# Reshaping a minibinder against a PAS domain-containing protein from Cytophagales

The surface this minibinder covers has a helix on one side and a strand on the other. The helix displays leucines and tyrosines among charged side chains, while the strand offers its backbone edge, a lysine and more hydrophobic residues before running into a loop. Both belong to a PAS domain-containing protein from Cytophagales, of which the sequence here may be a single domain.

Target sequence: METEKNSNQIEEVVPAQVGLMQRSEEALVPAHEQKYLYFEGRPREYRFNGQNGQFNLYGDRVLTDKSGRLLSSFSFQPIAYRIFEDCLFGRSLRELWAELFFVDDDNCVASIMFNNTSVNELYRLLEPILYERKSLCDVILTIKPERVQSKNDPSKSWFISRFTYEPAKPERIAEMREFVRTHRVYRNETLTVSAQHKLVSQGYYMAIDPLDDYSLQQAA

Starting binder, 87 residues: MKDFKVTITFEKVEDDDDEDFYLLGLRVESDNGNSFTVEMPLFKDRSVENIYAIFEFFIEQMAENGFDISEYRDDLKKDLDEQIKKA

Structure prediction before any mutation:
């Protein structure tokens, strides 16, 4: 991504992912007719913690509502997605991951990732959507933490993601499709050569800049 | 003039911890060694109409990603139909 450091918008570029939201908020000046911000490096990173049911930024900043309560749900319109196998976050086993991209309430391009059981829940949501010839990007997705208990040991519990959806407004769908068509949502920093993709949103590979690594058109 | 090895799969997968499901997959390998796979489980509805909708989605996704496999569609569908009968 070209840095925006040479414009009013660029004052928001930060070196690390951890500081990105604060600086994005401080740069409330209109960013040269750009409606949505996508800072250098990785997108703003939201996470869901299956151990405690909390949503967070960058793995440490817990999200709350205005009154300081933990979020009971998290909703957004996906603009791109991928489902893939990889070894991430220092884990030794290849696991199934889903990464969903969206524009958050601060108008920043962001992503959220899920693994294992939550990915299967996402697949269950996708079946009717794809049958109707629609995209996950045509809906407002709502994620709710649900405590589940071990069938064999009621003292053990964890949280899973439950997904529901409703149609997005047609005007918003058109706006997001135009944004994705004219801006690169998938960045080199989100690509890994070790990822084995299982499902991607339309145009995933055509939207990616050639890397010095392998691409669909680089092999001899 | 593109040479692709294209494989469609449809099979039942048994899972002790969750309900059984069917897995639809499409794999493309180019003669230069690049490959691309798409897979999607079907947990609820395995009607032929739903399977064909996902199959067409896979073909479109391949084309959008630089793998124009439209000339293989009829052979792939015939293979898919045979696998659906077995499943």
């Amino acid at each position: 991504m070209e840095t925006e450091k040479n414009s009013n918008q660029i004052e928001e570029v930060v070196p690390a992912q951890v500081g990105l939201m604060q600086r994005s908020e401080e740069a409330l000046v209109p960013a040269h007719e750009q409606k949505y911000l996508y800072f250098e490096g990785r997108p703003r990173e939201y996470r869901f913690n299956g151990q405690n049911g909390q949503f967070n930024l960058y793995g440490d900043r817990v999200l709350t509502d205005k009154s300081g309560r933990l979020l009971s749900s998290f909703s957004f319109q996906p603009i791109a997605y991928r489902i893939f196998e990889d070894c991430l976050f220092g884990r030794s086993l290849r696991e199934l991951w889903a990464e969903l991209f969206f524009v958050d309430d601060d108008n920043c391009v962001a992503s959220i990732m899920f693994n294992n059981t939550s990915v299967n829940e996402l697949y269950r949501l996708l079946e009717p959507i794809l049958y109707e010839r629609k995209s996950l990007c045509d809906v407002i997705l709502t994620i709710k933490p649900e405590r589940v208990q071990s069938k064999n040991d009621p003292s053990k519990s964890w949280f899973i993601s439950r997904f529901t959806y409703e149609p997005a407004k047609p005007e918003r769908i058109a706006e997001m499709r135009e944004f994705v068509r004219t801006h690169r949502v998938y960045r080199n920093e989100t690509l890994t050569v070790s990822a084995q993709h299982k499902l991607v949103s339309q145009g995933y590979y055509m939207a990616i800049d050639p890397l010095d690594d392998y691409s669909l058109q680089q092999a001899a | 003039m593109k040479d692709f090895k294209v494989t469609i799969t449809f099979e039942k997968v048994e899972d002790d911890d969750d309900e059984d499901f069917y897995l639809l997959g499409l794999r493309v390998e180019s003669d230069n060694g690049n490959s691309f796979t798409v897979e999607m489980p079907l947990f609820k509805d395995r009607s032929v109409e739903n399977i064909y909708a996902i199959f067409e989605f896979f073909i479109e996704q391949m084309a959008e990603n630089g793998f124009d496999i439209s000339e293989y569609r009829d052979d792939l569908k015939k293979d898919l139909d045979e696998q659906i009968k077995k499943a």

Nothing was tested at the bench: all structures and all effects on binding were computed.

In the starting model, the binder's third strand paired with the target's backbone at Lys198, and the following loop lay against target Arg124 and Glu127. The binder's first helix ran past target Leu130, Tyr131 and Leu199 toward Gln202. Each design was made from the best design so far and compared with it, beginning with this one.

## p.Glu39Gln

With the starting design as the baseline, p.Glu39Gln left predicted affinity about level. Binder Glu39, in the third strand, had packed against target Lys198, formed a salt bridge with it and shared a backbone-to-backbone hydrogen bond. Glutamine kept the packing and backbone pairing, replaced the salt bridge with a hydrogen bond, and added a backbone hydrogen bond to target Tyr123. A neutral polar group of similar reach could apparently stand in for the charge. With no clear gain, Glu39 stayed.

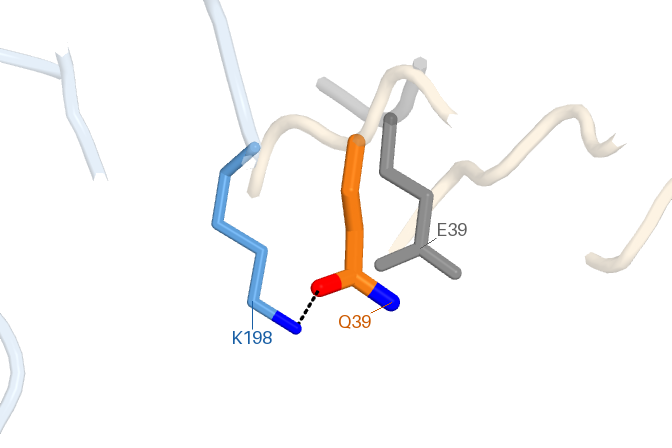
The p.Glu39Gln substitution beside target Lys198, with the old side chain in gray, the new one in orange and target residues in blue. Dashes in these pictures mark polar contacts in a single prediction; the text goes by what most predictions agree on, which may be fewer bonds.

## p.Phe57Leu

Next came p.Phe57Leu, which was predicted to bind far worse. Phe57, in the binder's first helix, had rested on target Leu130 and Leu199, bridging the target's helix and strand. With leucine, the model could not place the binder reliably. Leucine is hydrophobic too, so the loss suggests that the ring's size or flat shape mattered.

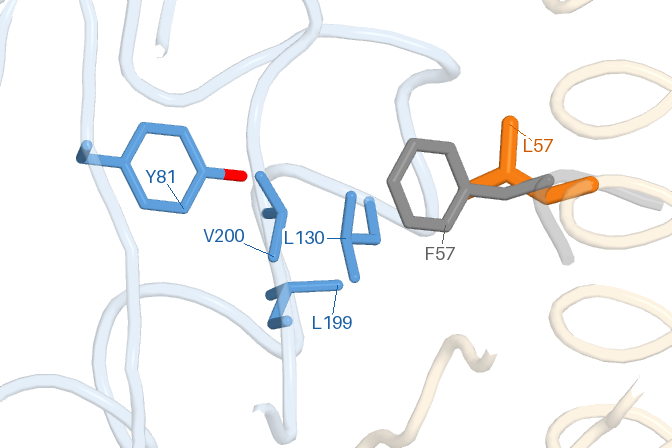
The p.Phe57Leu substitution with target Tyr81, Leu130, Leu199 and Val200.

## p.Phe57His

When p.Phe57His was introduced, predicted binding held roughly steady. Histidine kept the contact with target Leu130 but lost Leu199, while the binder shifted and brought its Phe67 against target Leu211. That a more polar ring was tolerated where leucine was not points to a preference for a flat aromatic side chain. Phe57 was retained.

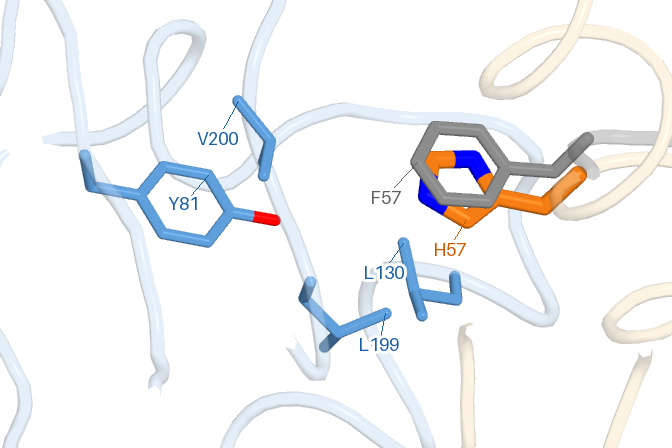
The p.Phe57His substitution with target Tyr81, Leu130, Leu199 and Val200.

## p.Asn34Phe

The p.Asn34Phe variant bound the target less well in the prediction. Asn34, in the binder's third strand, had only grazed target Leu216, near the end of the target's chain. Phenylalanine yielded no dependable model of the complex. So slight an original contact does not explain the decline.

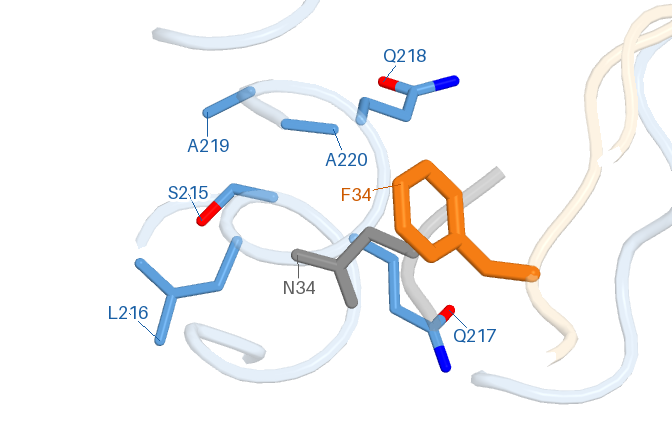
The p.Asn34Phe substitution beside the target stretch from Ser215 to Ala220.

## p.Glu39Val

Against the same baseline, p.Glu39Val sharply lowered predicted affinity. Where glutamate had paired with target Lys198 through both backbone and side chain, valine left the binder's placement uncertain. Valine generally suits strands, but it is short and has no polar tip, so it probably could not engage the lysine as glutamate and glutamine had.

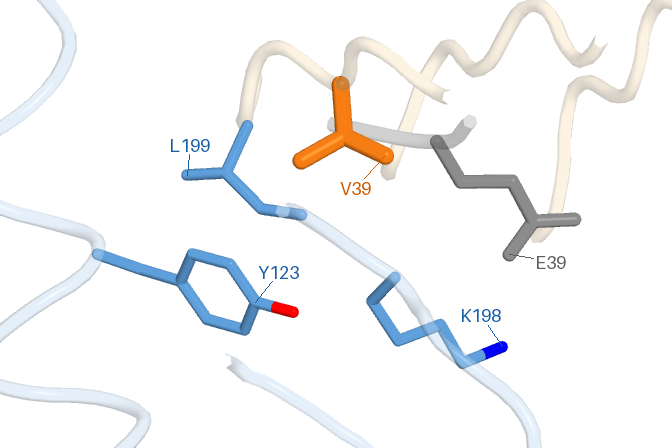
The p.Glu39Val substitution with target Tyr123, Lys198 and Leu199.

## p.Glu19Asp + p.Glu39Ser

The pair p.Glu19Asp + p.Glu39Ser came out worse in the computed comparison. Glu19, in a binder loop, had formed a salt bridge with target Arg124, whereas the shorter aspartate made no stable contact. Ser39 preserved the backbone pairing with target Lys198 but lost the packing and salt bridge. Both side chains seem to have fallen short of their partners, though the cost cannot be divided between them.

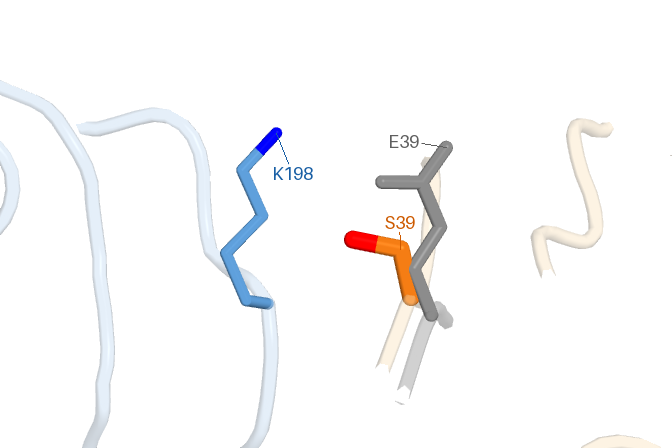
The p.Glu39Ser substitution beside target Lys198.

## p.Glu39Arg

Once p.Glu39Arg was introduced, modelled binding fell steeply. No reliable arrangement replaced the one in which glutamate had engaged target Lys198. Arginine has ample length, but it would put a positive charge next to another, making repulsion a plausible cause. In these designs, position 39 seemed to need reach and a polar tip compatible with lysine.

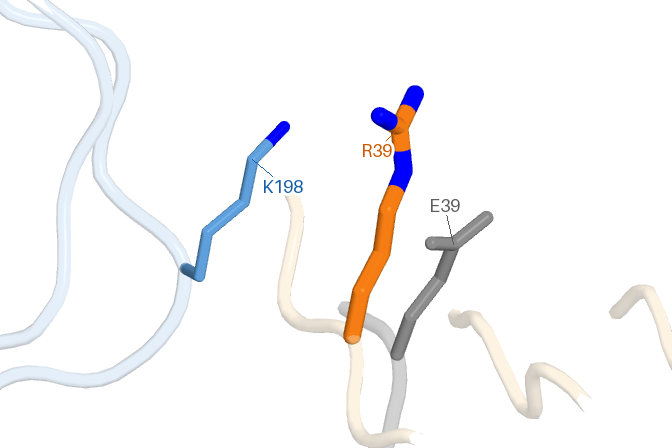
The p.Glu39Arg substitution beside target Lys198.

## p.Phe57Glu

As for p.Phe57Glu, it was expected to bind more weakly than the starting design. The ring that had covered target Leu130 and Leu199 was gone, and the model found no convincing placement. A carboxylate is a poor partner for leucines, but charge cannot be the whole story, since neutral leucine also fared badly. The lack of a ring is the likelier common cause.

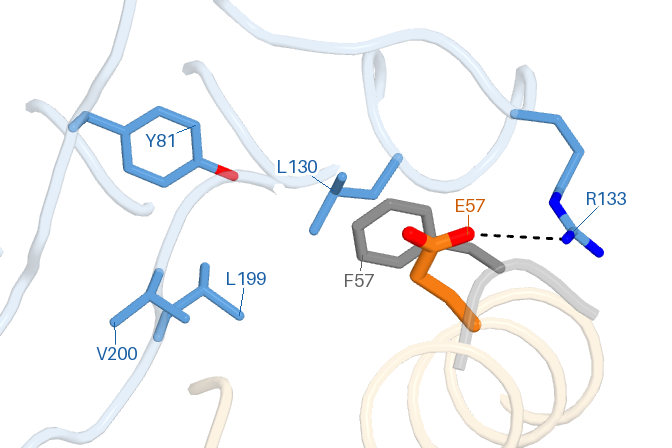
The p.Phe57Glu substitution with target Tyr81, Leu130, Arg133, Leu199 and Val200.

## p.Glu64Tyr

Relative to the starting design, p.Glu64Tyr raised predicted affinity. Glu64, farther along the binder's first helix, had packed against Gln202 in a target loop. Tyrosine did the same, and binder Phe67 gained a contact with target Leu211. A broad, uncharged ring may have made a better packing surface than glutamate did. This became the best design so far, and Tyr64 was carried forward.

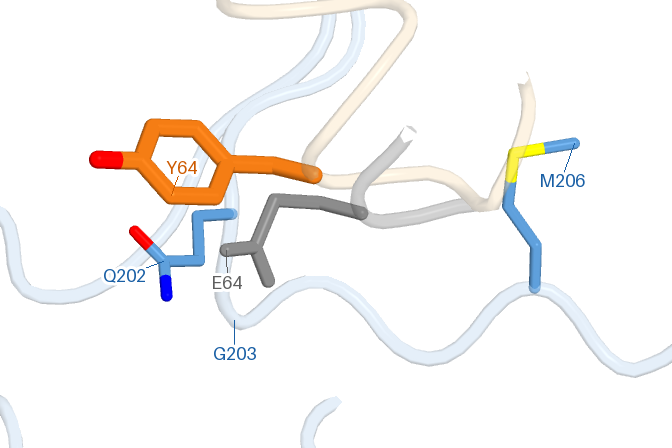
The p.Glu64Tyr substitution with target Gln202, Gly203 and Met206.

## p.Asp31Lys

Compared with the Tyr64 design, p.Asp31Lys was predicted to be about equivalent. Neither aspartate nor lysine at this binder loop position made a lasting target contact, which probably explains why reversing the charge mattered so little. The contact between binder Phe67 and target Leu211 disappeared without an evident penalty, suggesting that it contributed little. Asp31 stayed.

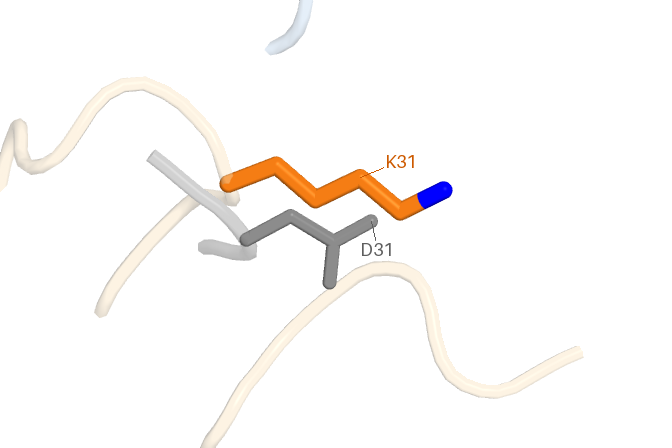
The p.Asp31Lys substitution, with no target residue close enough to be drawn.

## p.Val38Glu + p.Glu39Lys

When p.Val38Glu + p.Glu39Lys went into the best design so far, predicted binding declined severely. Both original residues had packed against target Lys198 from the binder's third strand, and afterward the complex could not be modelled with confidence. Lys39 may have repelled the target lysine, echoing the arginine design, but Glu38 could also have disturbed the strand. Neither was tried alone.

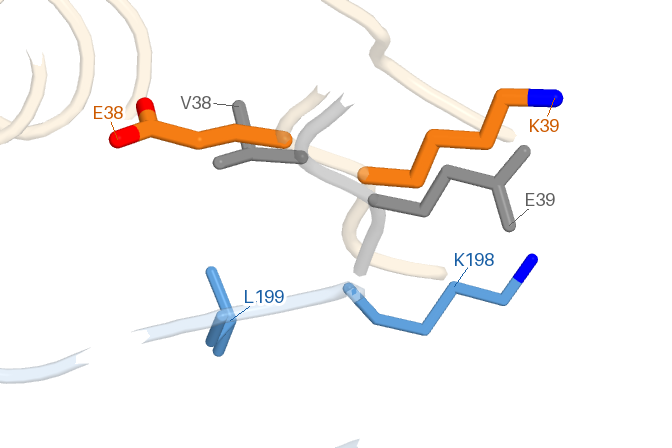
The p.Val38Glu + p.Glu39Lys substitutions with target Lys198 and Leu199.

## p.Met40Val

The verdict on p.Met40Val was much weaker predicted binding. From the binder's third strand, Met40 had nestled against Tyr123, Leu126, Glu127 and Leu130 of the target's helix. Valine kept only Leu130 from that group and picked up Leu199.

Elsewhere, binder Glu39 gained a backbone hydrogen bond to target Tyr123 and binder Ile54 met target Leu130, while binder Phe43 left target Asn120. The new contacts did not compensate. Methionine's long, flexible chain probably filled a space that a short, branched one could not.

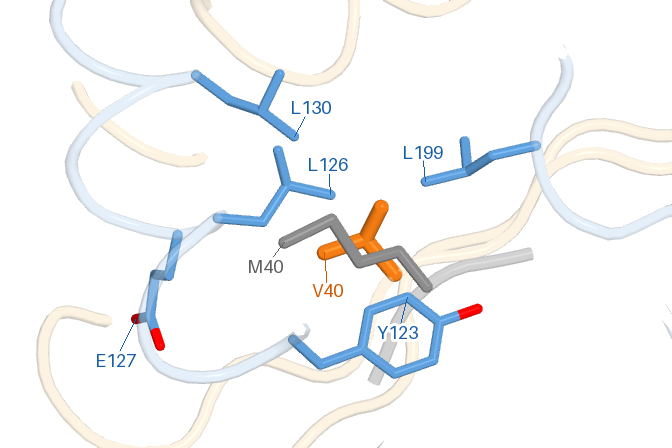
The p.Met40Val substitution with target Tyr123, Leu126, Glu127, Leu130 and Leu199.

## p.Tyr64Arg

Taking the Tyr64 design as the baseline, p.Tyr64Arg greatly reduced predicted affinity. Arginine still packed against target Gln202, but the binder moved and its Phe67 lost target Leu211. That contact had already vanished once at no clear cost, so it is a weak explanation. Since tyrosine had outperformed both glutamate and arginine, the site more likely preferred an uncharged side chain.

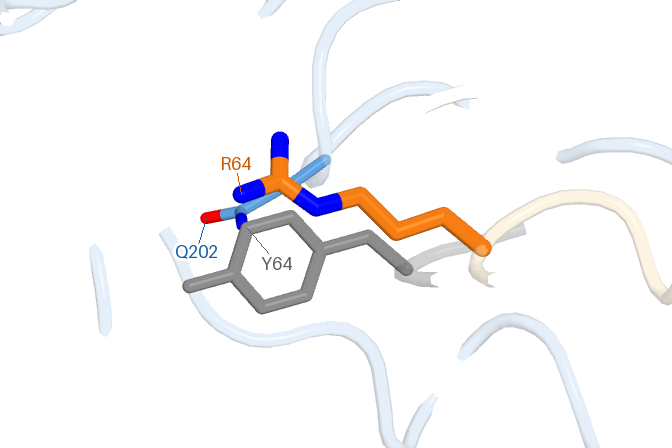
The p.Tyr64Arg substitution beside target Gln202.

## p.Lys2Gln + p.Met40Glu

The combination p.Lys2Gln + p.Met40Glu was computed to be far worse. Lys2, in a loop at the start of the binder, had formed a salt bridge with target Asp212, and Met40 had packed against the target's helix. The altered binder had no trustworthy placement. Glu40 would bring a negative charge close to target Leu126, Leu130 and Glu127, which looks unfavorable, but removing the Lys2 salt bridge may also have contributed.

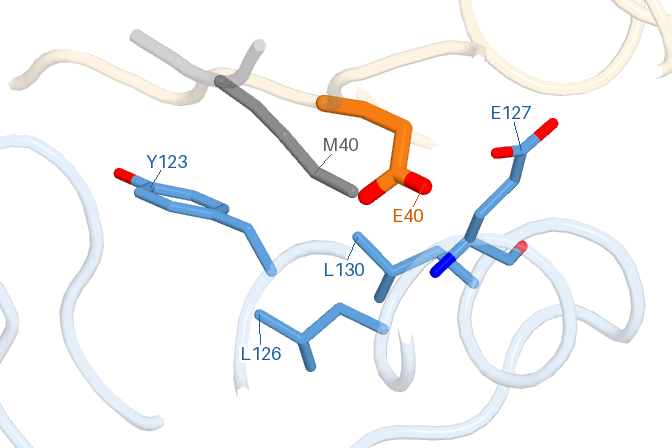
The p.Met40Glu substitution with target Tyr123, Leu126, Glu127 and Leu130.

## p.Tyr64Ile

With p.Tyr64Ile introduced, predicted binding improved greatly. Tyrosine had packed against target Gln202, while isoleucine also reached Val200 and Tyr205. A compact hydrophobic side chain apparently fitted among these residues better than the ring or either charged alternative.

The binder shifted as well. Its Asp45 gained a backbone hydrogen bond to target Tyr131, its Ala53 met target Arg133, and its Ile54 met target Leu130. Meanwhile, binder Glu39 gave up its packing and salt bridge with target Lys198, and binder Phe43 left target Asn120. The gain may therefore reflect the new seating as much as the local fit. Ile64 was carried forward in the new best design so far.

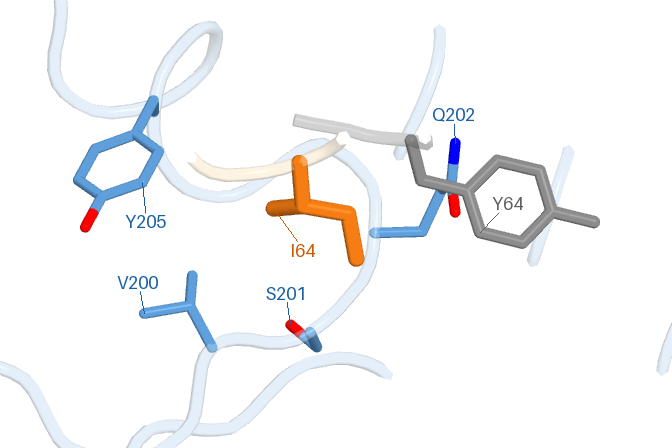
The p.Tyr64Ile substitution with target Val200, Ser201, Gln202 and Tyr205.

## p.Lys44Tyr + p.Asp45Asn

The p.Lys44Tyr + p.Asp45Asn variant was predicted to bind better than the Ile64 design. Both positions lie in the loop after the binder's third strand. Lys44 had packed against target Glu127 and Pro128 and made a backbone hydrogen bond to Glu127. Tyr44 kept these contacts, adding packing against target Arg124 and a backbone hydrogen bond to target Tyr131. Asn45 only brushed Tyr131, losing the backbone hydrogen bond that Asp45 had made.

An aromatic ring can lie well against proline and arginine, but without separate designs neither substitution can claim the improvement. Both were carried forward.

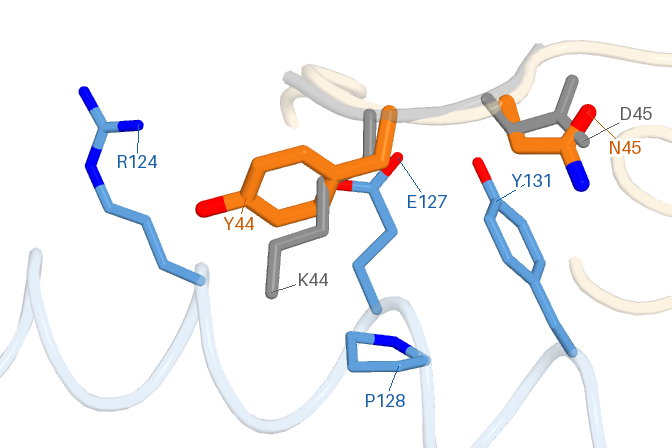
The p.Lys44Tyr + p.Asp45Asn substitutions with target Arg124, Glu127, Pro128 and Tyr131.

## p.Gln61Asn

Set against that updated design, p.Gln61Asn lowered predicted affinity. Gln61, in the binder's first helix, had packed against target Leu199 and hydrogen-bonded to the backbone of Val200. The shorter asparagine kept the hydrogen bond but lost the packing, and the binder shifted.

Binder Phe36 regained target Val200, and binder Glu39 regained backbone pairing and packing with target Lys198, but binder Ile64 lost Val200. Glutamine's extra methylene may have allowed the hydrogen bond to form without disturbing the hydrophobic contacts nearby. Gln61 stayed.

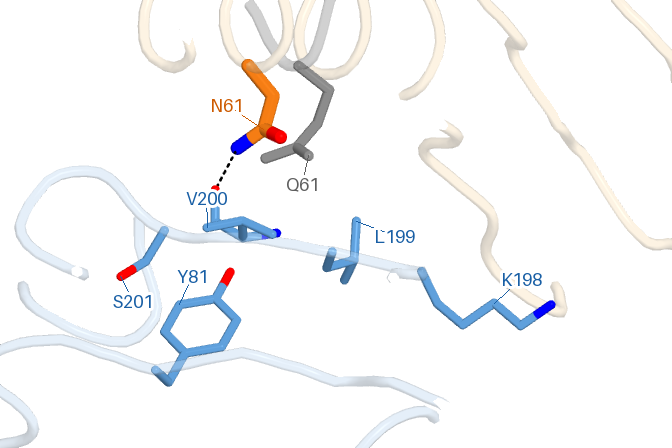
The p.Gln61Asn substitution with target Tyr81 and the stretch from Lys198 to Ser201.

## The resulting design

The best design overall carried p.Lys44Tyr + p.Asp45Asn + p.Glu64Ile relative to the start. It was predicted to bind far better than the starting binder, and its interface was modelled with confidence.

Final sequence: MKDFKVTITFEKVEDDDDEDFYLLGLRVESDNGNSFTVEMPLFYNRSVENIYAIFEFFIEQMAINGFDISEYRDDLKKDLDEQIKKA

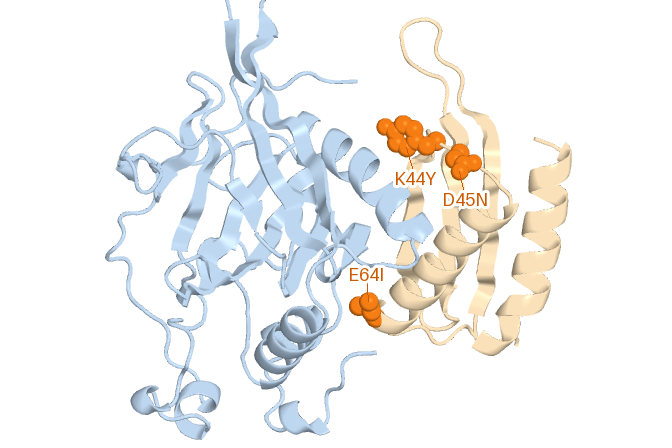
The whole final complex, with the target in pale blue, the binder in pale orange and the side chains that differ from the start as orange spheres.

## What this target wants from a binder

The predictions favored a hydrophobic center: a long, flexible methionine at binder position 40 against target Tyr123, Leu126, Glu127 and Leu130, and a flat ring at 57 over target Leu130 and Leu199. Along the binder's helix, they favored glutamine at 61, reaching target Leu199 and the Val200 backbone, and a compact isoleucine at 64 among target Val200, Gln202 and Tyr205.

At the target's helix, the favored binder loop combined Tyr44 with Asn45, while binder Glu19 kept its salt bridge to target Arg124. Binder position 39 did best with glutamate or glutamine in the earlier arrangement, although its contacts with target Lys198 were absent from the final interface.

The predictions argued against valine or a positive charge at binder position 39, a short or probably an acidic side chain at 40, losing the ring at 57, shortening 61, a charge at 64 and phenylalanine at 34.